The target is a type II toxin-antitoxin system mRNA interferase toxin of the RelE/StbE family.

Target sequence: MKLIWARPSAADRRAIRDYIAQENPAAALALDELFSEKALLLTKHPGIGRPGRIVGTRELVIQRNYILIYRVIGGVVRVLGLVHAARQWPPTP

Starting antibody Fv, numbered sequentially along each chain: VH: QVQLVQSGAEVKKPGSSVKVSCKASGYTFTKAWINWVRQAPGQGLEYLGIIQPKKGYTNYNEKFKGRVTITADKSTSTAYMELSSLRSEDTAVYYCARVMHGPRQPPLGFNVWGQGTMVTVSS VL: DVVMTQSPLSLPVTLGQPASISCRSSQSLLYNGYNSDLYWFQQRPGQSPRRLIYQVSDRASGVPDRFSGSGSGTDFTLKISRVEAEDVGVYYCMQITKGPPTFGQGTKLEIK

Structure prediction before any mutation:
Amino acid sequence: MKLIWARPSAADRRAIRDYIAQENPAAALALDELFSEKALLLTKHPGIGRPGRIVGTRELVIQRNYILIYRVIGGVVRVLGLVHAARQWPPTP
Amino acid sequence: QVQLVQSGAEVKKPGSSVKVSCKASGYTFTKAWINWVRQAPGQGLEYLGIIQPKKGYTNYNEKFKGRVTITADKSTSTAYMELSSLRSEDTAVYYCARVMHGPRQPPLGFNVWGQGTMVTVSS
Amino acid sequence: DVVMTQSPLSLPVTLGQPASISCRSSQSLLYNGYNSDLYWFQQRPGQSPRRLIYQVSDRASGVPDRFSGSGSGTDFTLKISRVEAEDVGVYYCMQITKGPPTFGQGTKLEIK
């Protein structure tokens, strides 16, 4: 299967990388490599994610509570977004 | 460089209050949260609470039963922790520590700590 | 609140030998099937805590690769593959996943 990062998901990757790099550039790179690795895994096993909150999408939960949001159409895995799950502390209003 | 610089040591009597300052530099103060942690002599670390300087939101450890108040002054990039009704068991080093946050980002921090402020409560 | 329990509380180690510190939580730290926000700190005498490990296994910048973190759920471990004289101090685990942050009681590492 072919892997495509849609423009919004590529922007998500850059935002996460820039955020973590403020404190640890090596950790930012390692995490970005993990995202690439997990997205590539979807080209071999596109069904390992759960049904997404948006109809027609799927979600892969990865380490450190990131979620890859993706769709599979015609032999292509298209990554639509990359988000962190809401944290438990501190509660935000 | 990112720094948190705290106010100097204090000696207090039981029943009084103490207010410790934590001045931040080297980053945008409103883009991170400030935590407060204490350590009694020869003891472990104990969490007090957190403030979001941008909006003033706070969360406190319930153990302190409303004795702790955390505030922030954006104009001076300074966070404050006030502990009232002091007891001898409040004798400790008080630390501030930074945590980076974003709307859809994990907490990332506790890498920058203040130098600590010794508060001694004795009669 | 989540109680963090460290073992051992005192850890005398011969230079060059491995060391292992356990941290157990009273509740699972899994969120969406993964751990998050489990920290290890080192505190040398008279100093502020220094972050060693965050998110269970990620080394902080400037931390030697002889330090490693592992674990899941309720059981977590900090390992030092070869203890050096500079490693003397007290080590704390901390969770931030569930409710207010809580620390283990600390493990004092000493060279025997």

All structures and binding outcomes here are computed predictions, not laboratory measurements.

The first mutant puts leucine in place of both heavy-chain Trp33, which rests on target Pro90, and heavy-chain Pro106, which touches target Tyr19, Tyr66 and His84. According to the prediction, it binds worse than the starting design, our initial reference. No dependable pose emerges, but either lost ring could cost packing.

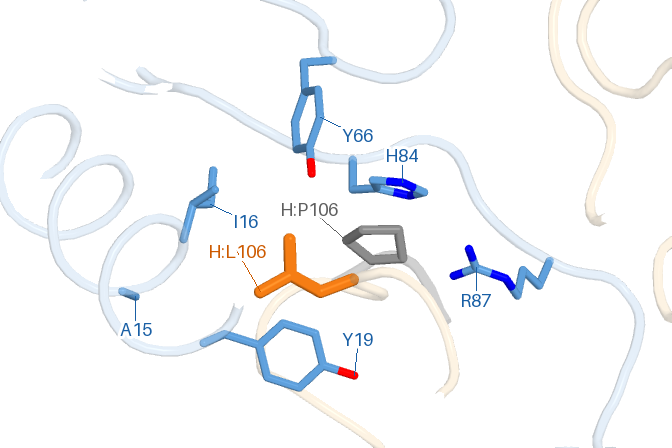
Leucine in place of heavy-chain Pro106 near target Tyr19, Tyr66 and His84, with the old side chain gray, the new orange and the target blue. Only one of the repeated predictions is pictured each time, with dashes for its possible hydrogen bonds; some don't hold up in repeat predictions, and the text doesn't count them.

Next, tyrosine replaces heavy-chain Arg104, which lies against target Val83, and glutamate replaces light-chain Pro101, against target Trp89. These swaps compromise predicted affinity. The new contacts are uncertain, though a charge may sit poorly beside tryptophan's nonpolar surface.

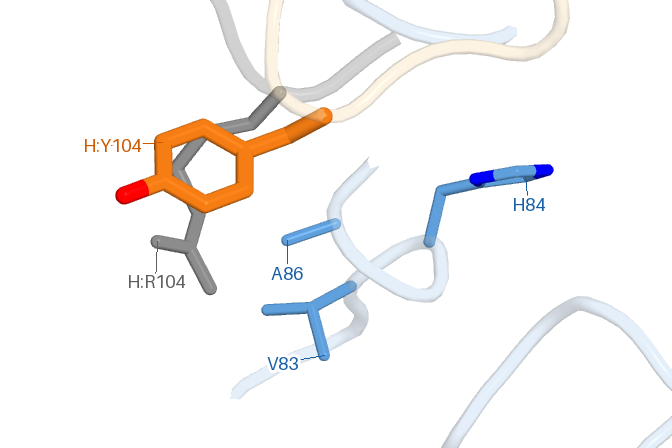
Tyrosine in place of heavy-chain Arg104, with target Val83, His84 and Ala86.

Leucine goes in place of light-chain Ile96, which grazes target Trp89, and light-chain Pro100, which presses against it. The computed effect is unfavorable. The pose is unresolved, but hydrophobicity alone seems insufficient here.

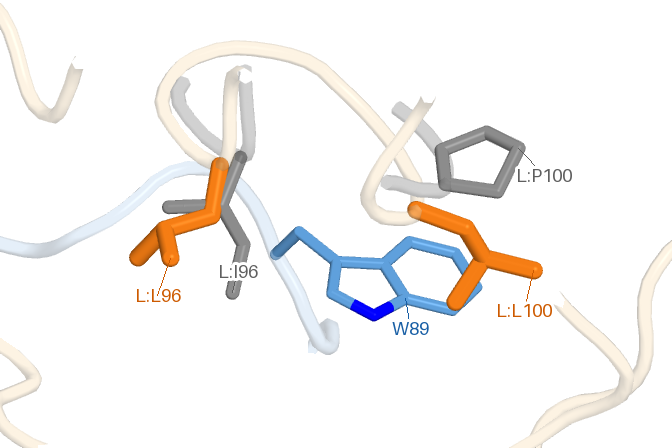
Leucines in place of light-chain Ile96 and Pro100, overlaid on the reference pose beside target Trp89.

Glutamate replaces heavy-chain Tyr57, which contacts target Pro93, and alanine replaces light-chain Pro100 beside target Trp89. With both in place, predicted binding is weaker than the reference's. The mutant cannot be placed reliably; both swaps plausibly remove useful nonpolar surface.

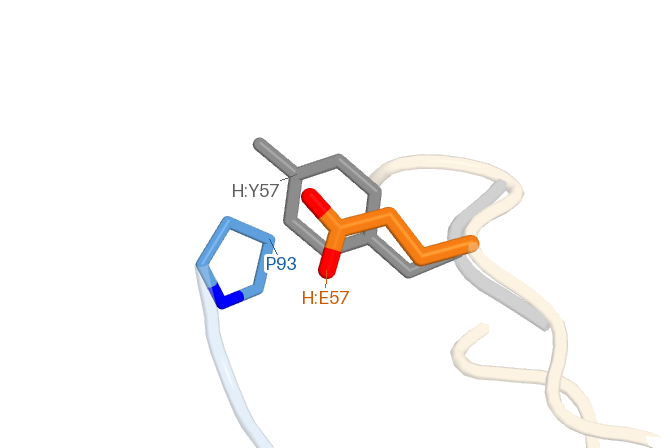
Glutamate in place of heavy-chain Tyr57, overlaid on the reference pose beside target Pro93.

Methionine takes the place of heavy-chain Gly102, which brushes target Tyr19 and Arg87, and leucine that of light-chain Ser61, which brushes target Asn24. Predicted affinity stays about the same, so the reference stands. The methionine meets target Ala15, Ile16 and Tyr19, while the leucine remains peripheral. Hydrogen bonds appear elsewhere, but heavy-chain Leu108 leaves target Glu23, so gains and losses may cancel.

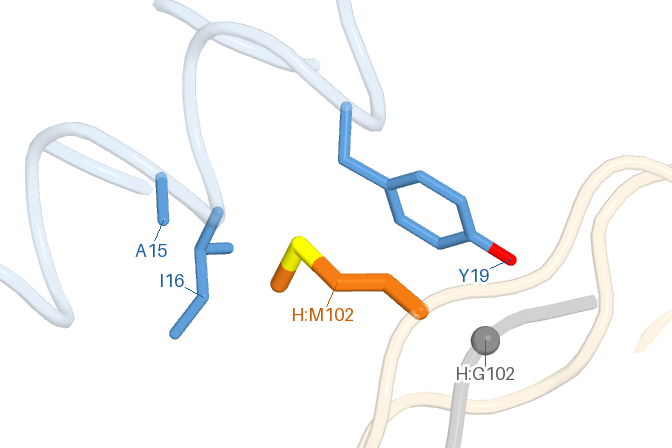
Methionine in place of heavy-chain Gly102, with target Ala15, Ile16 and Tyr19.

Now consider tryptophan in place of heavy-chain Arg104, against target Val83, with glutamine in place of heavy-chain Pro107, which skims target Tyr19 and Arg87. Modelled binding is impaired, and the geometry is unclear. Both mutants with an aromatic residue at 104 fall short, hinting that a flexible chain fits better, though neither isolates that swap.

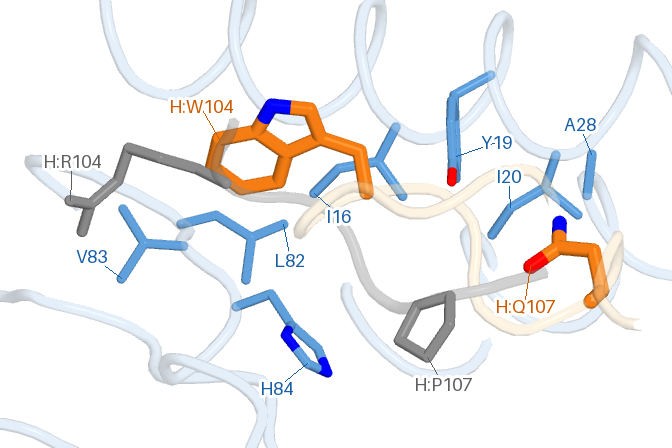
Tryptophan and glutamine in place of heavy-chain Arg104 and Pro107, overlaid on the reference pose near target Tyr19, Val83 and His84.

Leucine again replaces heavy-chain Pro106 among target Tyr19, Tyr66 and His84, now with tryptophan in place of light-chain Gln55, which touches target Arg64. The prediction has this mutant binding worse than the reference. No trustworthy pose results, but proline's compact, rigid ring may suit that aromatic cluster better than leucine.

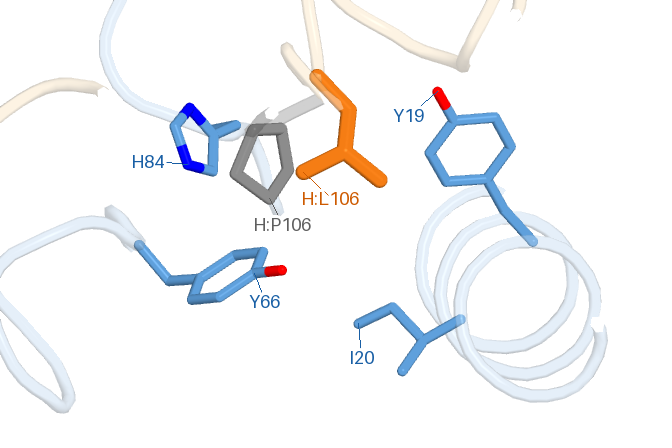
Leucine in place of heavy-chain Pro106, with target Tyr19, Ile20, Tyr66 and His84.

Histidine replaces heavy-chain Met100, which contacts target Tyr19 through packing and a backbone hydrogen bond. Glutamate replaces light-chain Asp58, salt-bridged to target Arg64. The swaps leave predicted affinity essentially intact and are not kept. Those interactions persist, and the histidine adds a hydrogen bond to target Gln22, perhaps worth little more than the bond to water it would displace.

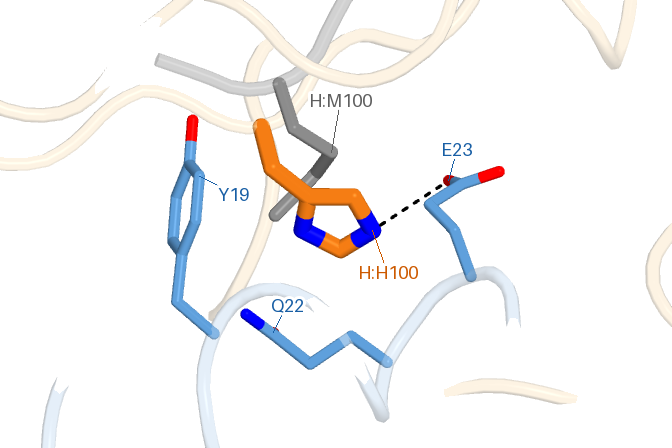
Histidine in place of heavy-chain Met100, with target Tyr19, Gln22 and Glu23.

Another mutant has histidine in place of heavy-chain Arg98, salt-bridged to target Glu23, and tyrosine in place of light-chain Thr97, which just reaches target Gln88. The modelled effect is unfavorable. Its contacts cannot be read with confidence, but shorter, mostly neutral histidine is unlikely to maintain the salt bridge.

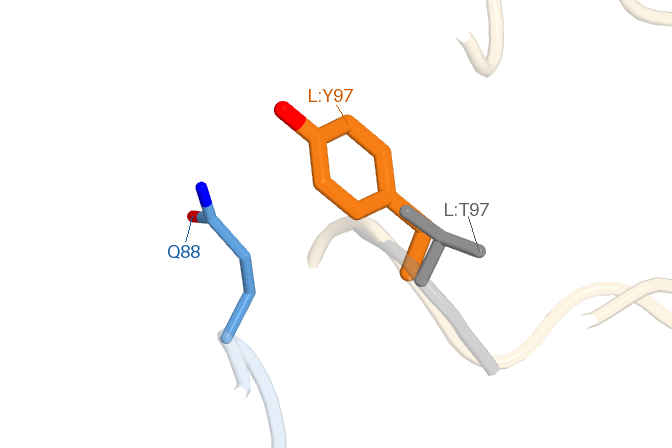
Tyrosine in place of light-chain Thr97, overlaid on the reference pose beside target Gln88.

Serine replaces light-chain Ala60, which has no consistent target contact, and histidine replaces light-chain Pro100, against target Trp89. With these in place, predicted binding is stronger, and this mutant becomes the reference. The serine makes no lasting contact and the histidine only grazes Trp89. However, heavy-chain Asn35 and Pro107 now meet Trp89 as heavy-chain Asn59 lets go, and Pro107 also reaches target Pro90. Repacking may explain the gain, though neither swap is tested alone.

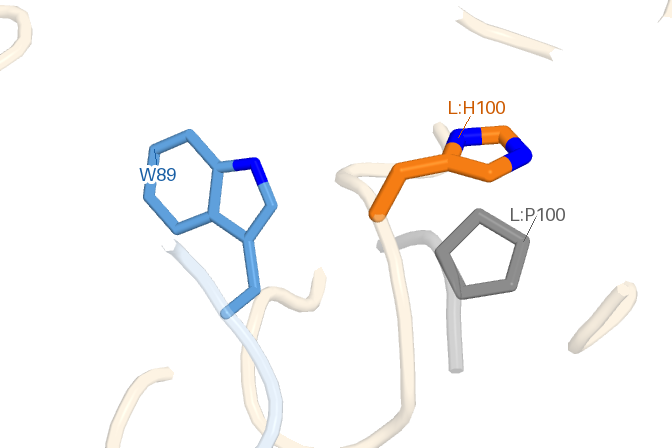
Histidine in place of light-chain Pro100, with target Trp89.

Isoleucine goes in place of heavy-chain Gln105, which lies on target Ile16 and Tyr19, while proline returns in place of light-chain His100, at the edge of target Trp89. Predicted affinity goes down, with no clear pose. The reversion may undo the repacking, or branched isoleucine may fit poorly against the target helix.

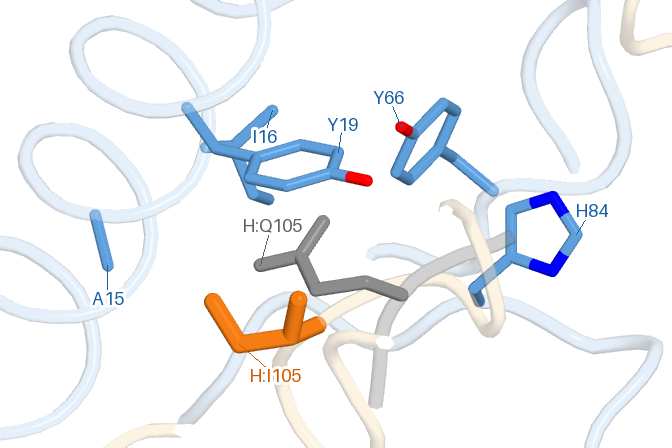
Isoleucine in place of heavy-chain Gln105, with target Ala15, Ile16 and Tyr19.

Phenylalanine now replaces heavy-chain Gln105, on target Ile16 and Tyr19. Alongside, leucine replaces heavy-chain Pro107, on target Arg87, Trp89 and Pro90, and aspartate replaces light-chain Asn35, which skims target Asn65. Modelled binding is improved, and all three swaps enter the reference. The phenylalanine covers target Ala15 as well as Ile16 and Tyr19, the leucine retains Arg87 and Trp89, and the aspartate lightly touches target Gln63, Arg64 and Asn65. An aromatic ring plausibly suits the nonpolar helix face, but the credit cannot be divided.

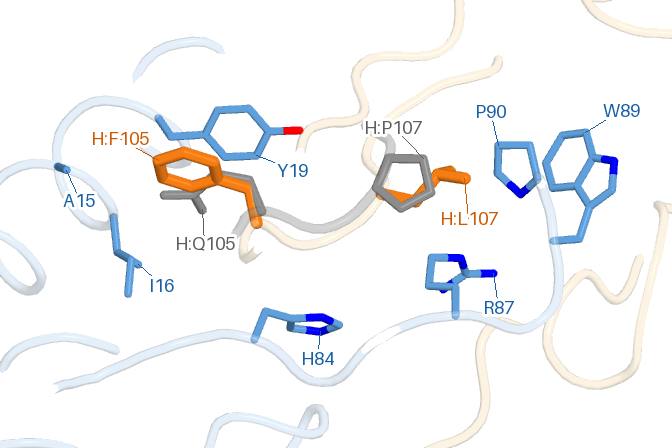
Phenylalanine and leucine in place of heavy-chain Gln105 and Pro107, with target Ala15, Ile16, Tyr19, Arg87 and Trp89.

Glutamate takes the place of heavy-chain Phe110, against target Trp89. Threonine replaces light-chain Tyr31, which touches target Asn65 and hydrogen-bonds to the backbone of target Ala86. The swaps severely compromise predicted affinity. The pose is uncertain, but glutamate probably buries a charge, and threonine may be too short to reach tyrosine's partners.

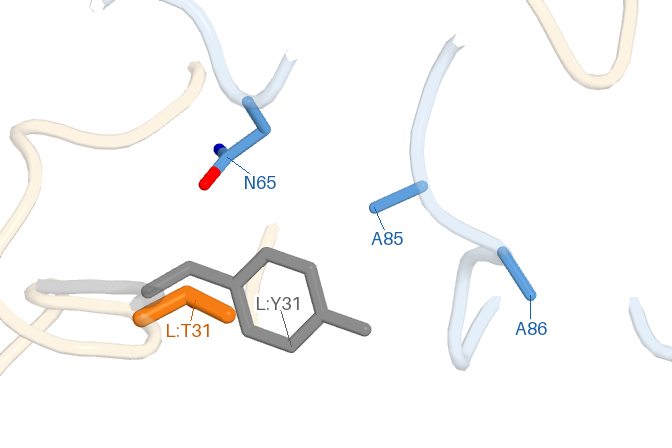
Threonine in place of light-chain Tyr31, overlaid on the reference pose near target Asn65, Ala85 and Ala86.

Tyrosine goes in place of both heavy-chain Gln52, which lacks a stable target contact, and heavy-chain His101, which rests on target Arg87 and Pro90. The computed effect is strongly favorable, making this the reference. Tyr101 keeps the same partners and Tyr52 gains none; light-chain Ser36 meets target Arg64, while heavy-chain Met100 loses its packing against target Tyr19. A larger ring may cover Arg87 and Pro90 better, but the contacts neither explain so large a gain nor separate the swaps.

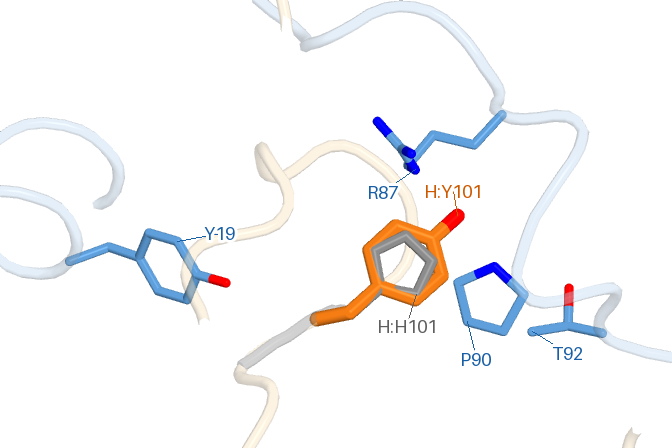
Tyrosine in place of heavy-chain His101, with target Tyr19, Arg87, Pro90 and Thr92.

Glycine replaces heavy-chain Pro106, nestled among target Tyr19, Tyr66 and His84. Glutamate replaces light-chain Ile96, which touches target Trp89 and makes a backbone hydrogen bond to target Arg87. Predicted binding is greatly impaired, with no reliable placement. Glycine likely loosens the loop and leaves a gap, while glutamate again brings charge toward Trp89.

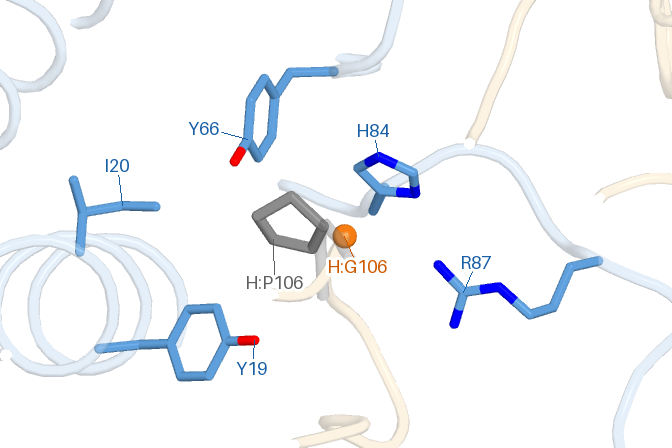
Glycine in place of heavy-chain Pro106, with target Tyr19, Tyr66 and His84.

The best design overall carries heavy-chain Tyr52, Tyr101, Phe105 and Leu107 with light-chain Asp35, Ser60 and His100. It is predicted to bind far better than the start, through a confidently modelled interface.

Its sequence: VH: QVQLVQSGAEVKKPGSSVKVSCKASGYTFTKAWINWVRQAPGQGLEYLGIIYPKKGYTNYNEKFKGRVTITADKSTSTAYMELSSLRSEDTAVYYCARVMYGPRFPLLGFNVWGQGTMVTVSS VL: DVVMTQSPLSLPVTLGQPASISCRSSQSLLYNGYDSDLYWFQQRPGQSPRRLIYQVSDRSSGVPDRFSGSGSGTDFTLKISRVEAEDVGVYYCMQITKGHPTFGQGTKLEIK

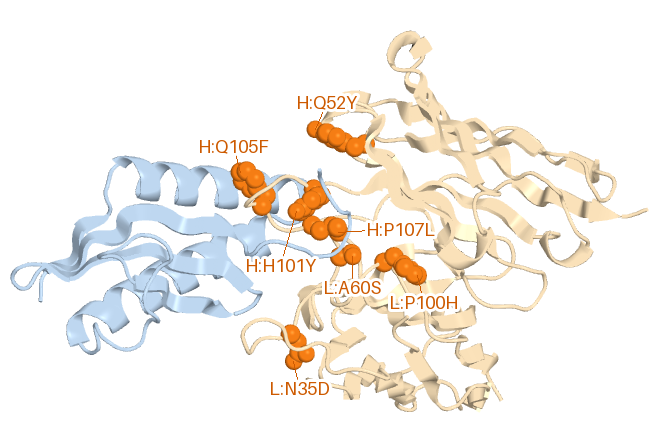
The final complex, with the target pale blue, the antibody pale orange and the side chains that differ from the start as orange spheres.

The predictions favor well-fitted aromatic and nonpolar side chains on two target patches. Around target Tyr19, they favor heavy-chain Phe105, compact Pro106 and Leu108. Along target Arg87 to Pro93, they favor heavy-chain Trp33, Tyr47, Ile50, Tyr57, Tyr101, Leu107 and Phe110, with light-chain Ile96, His100 and Pro101 helping to enclose Trp89.

Polar partners complete the modelled interface. Light-chain Arg51, Asp58 and Asp37 offer opposite charges to target Glu23, Arg64 and Arg87 respectively, and light-chain Tyr31, Asn32, Tyr34 and Ser36 hydrogen-bond to target Asn65.

The predictions argue against glutamate beside target Trp89 or Pro93, against replacing heavy-chain Pro106 or Arg98, and against aromatic residues in place of heavy-chain Arg104. Because every mutant combines swaps, each of these single-position preferences remains an inference.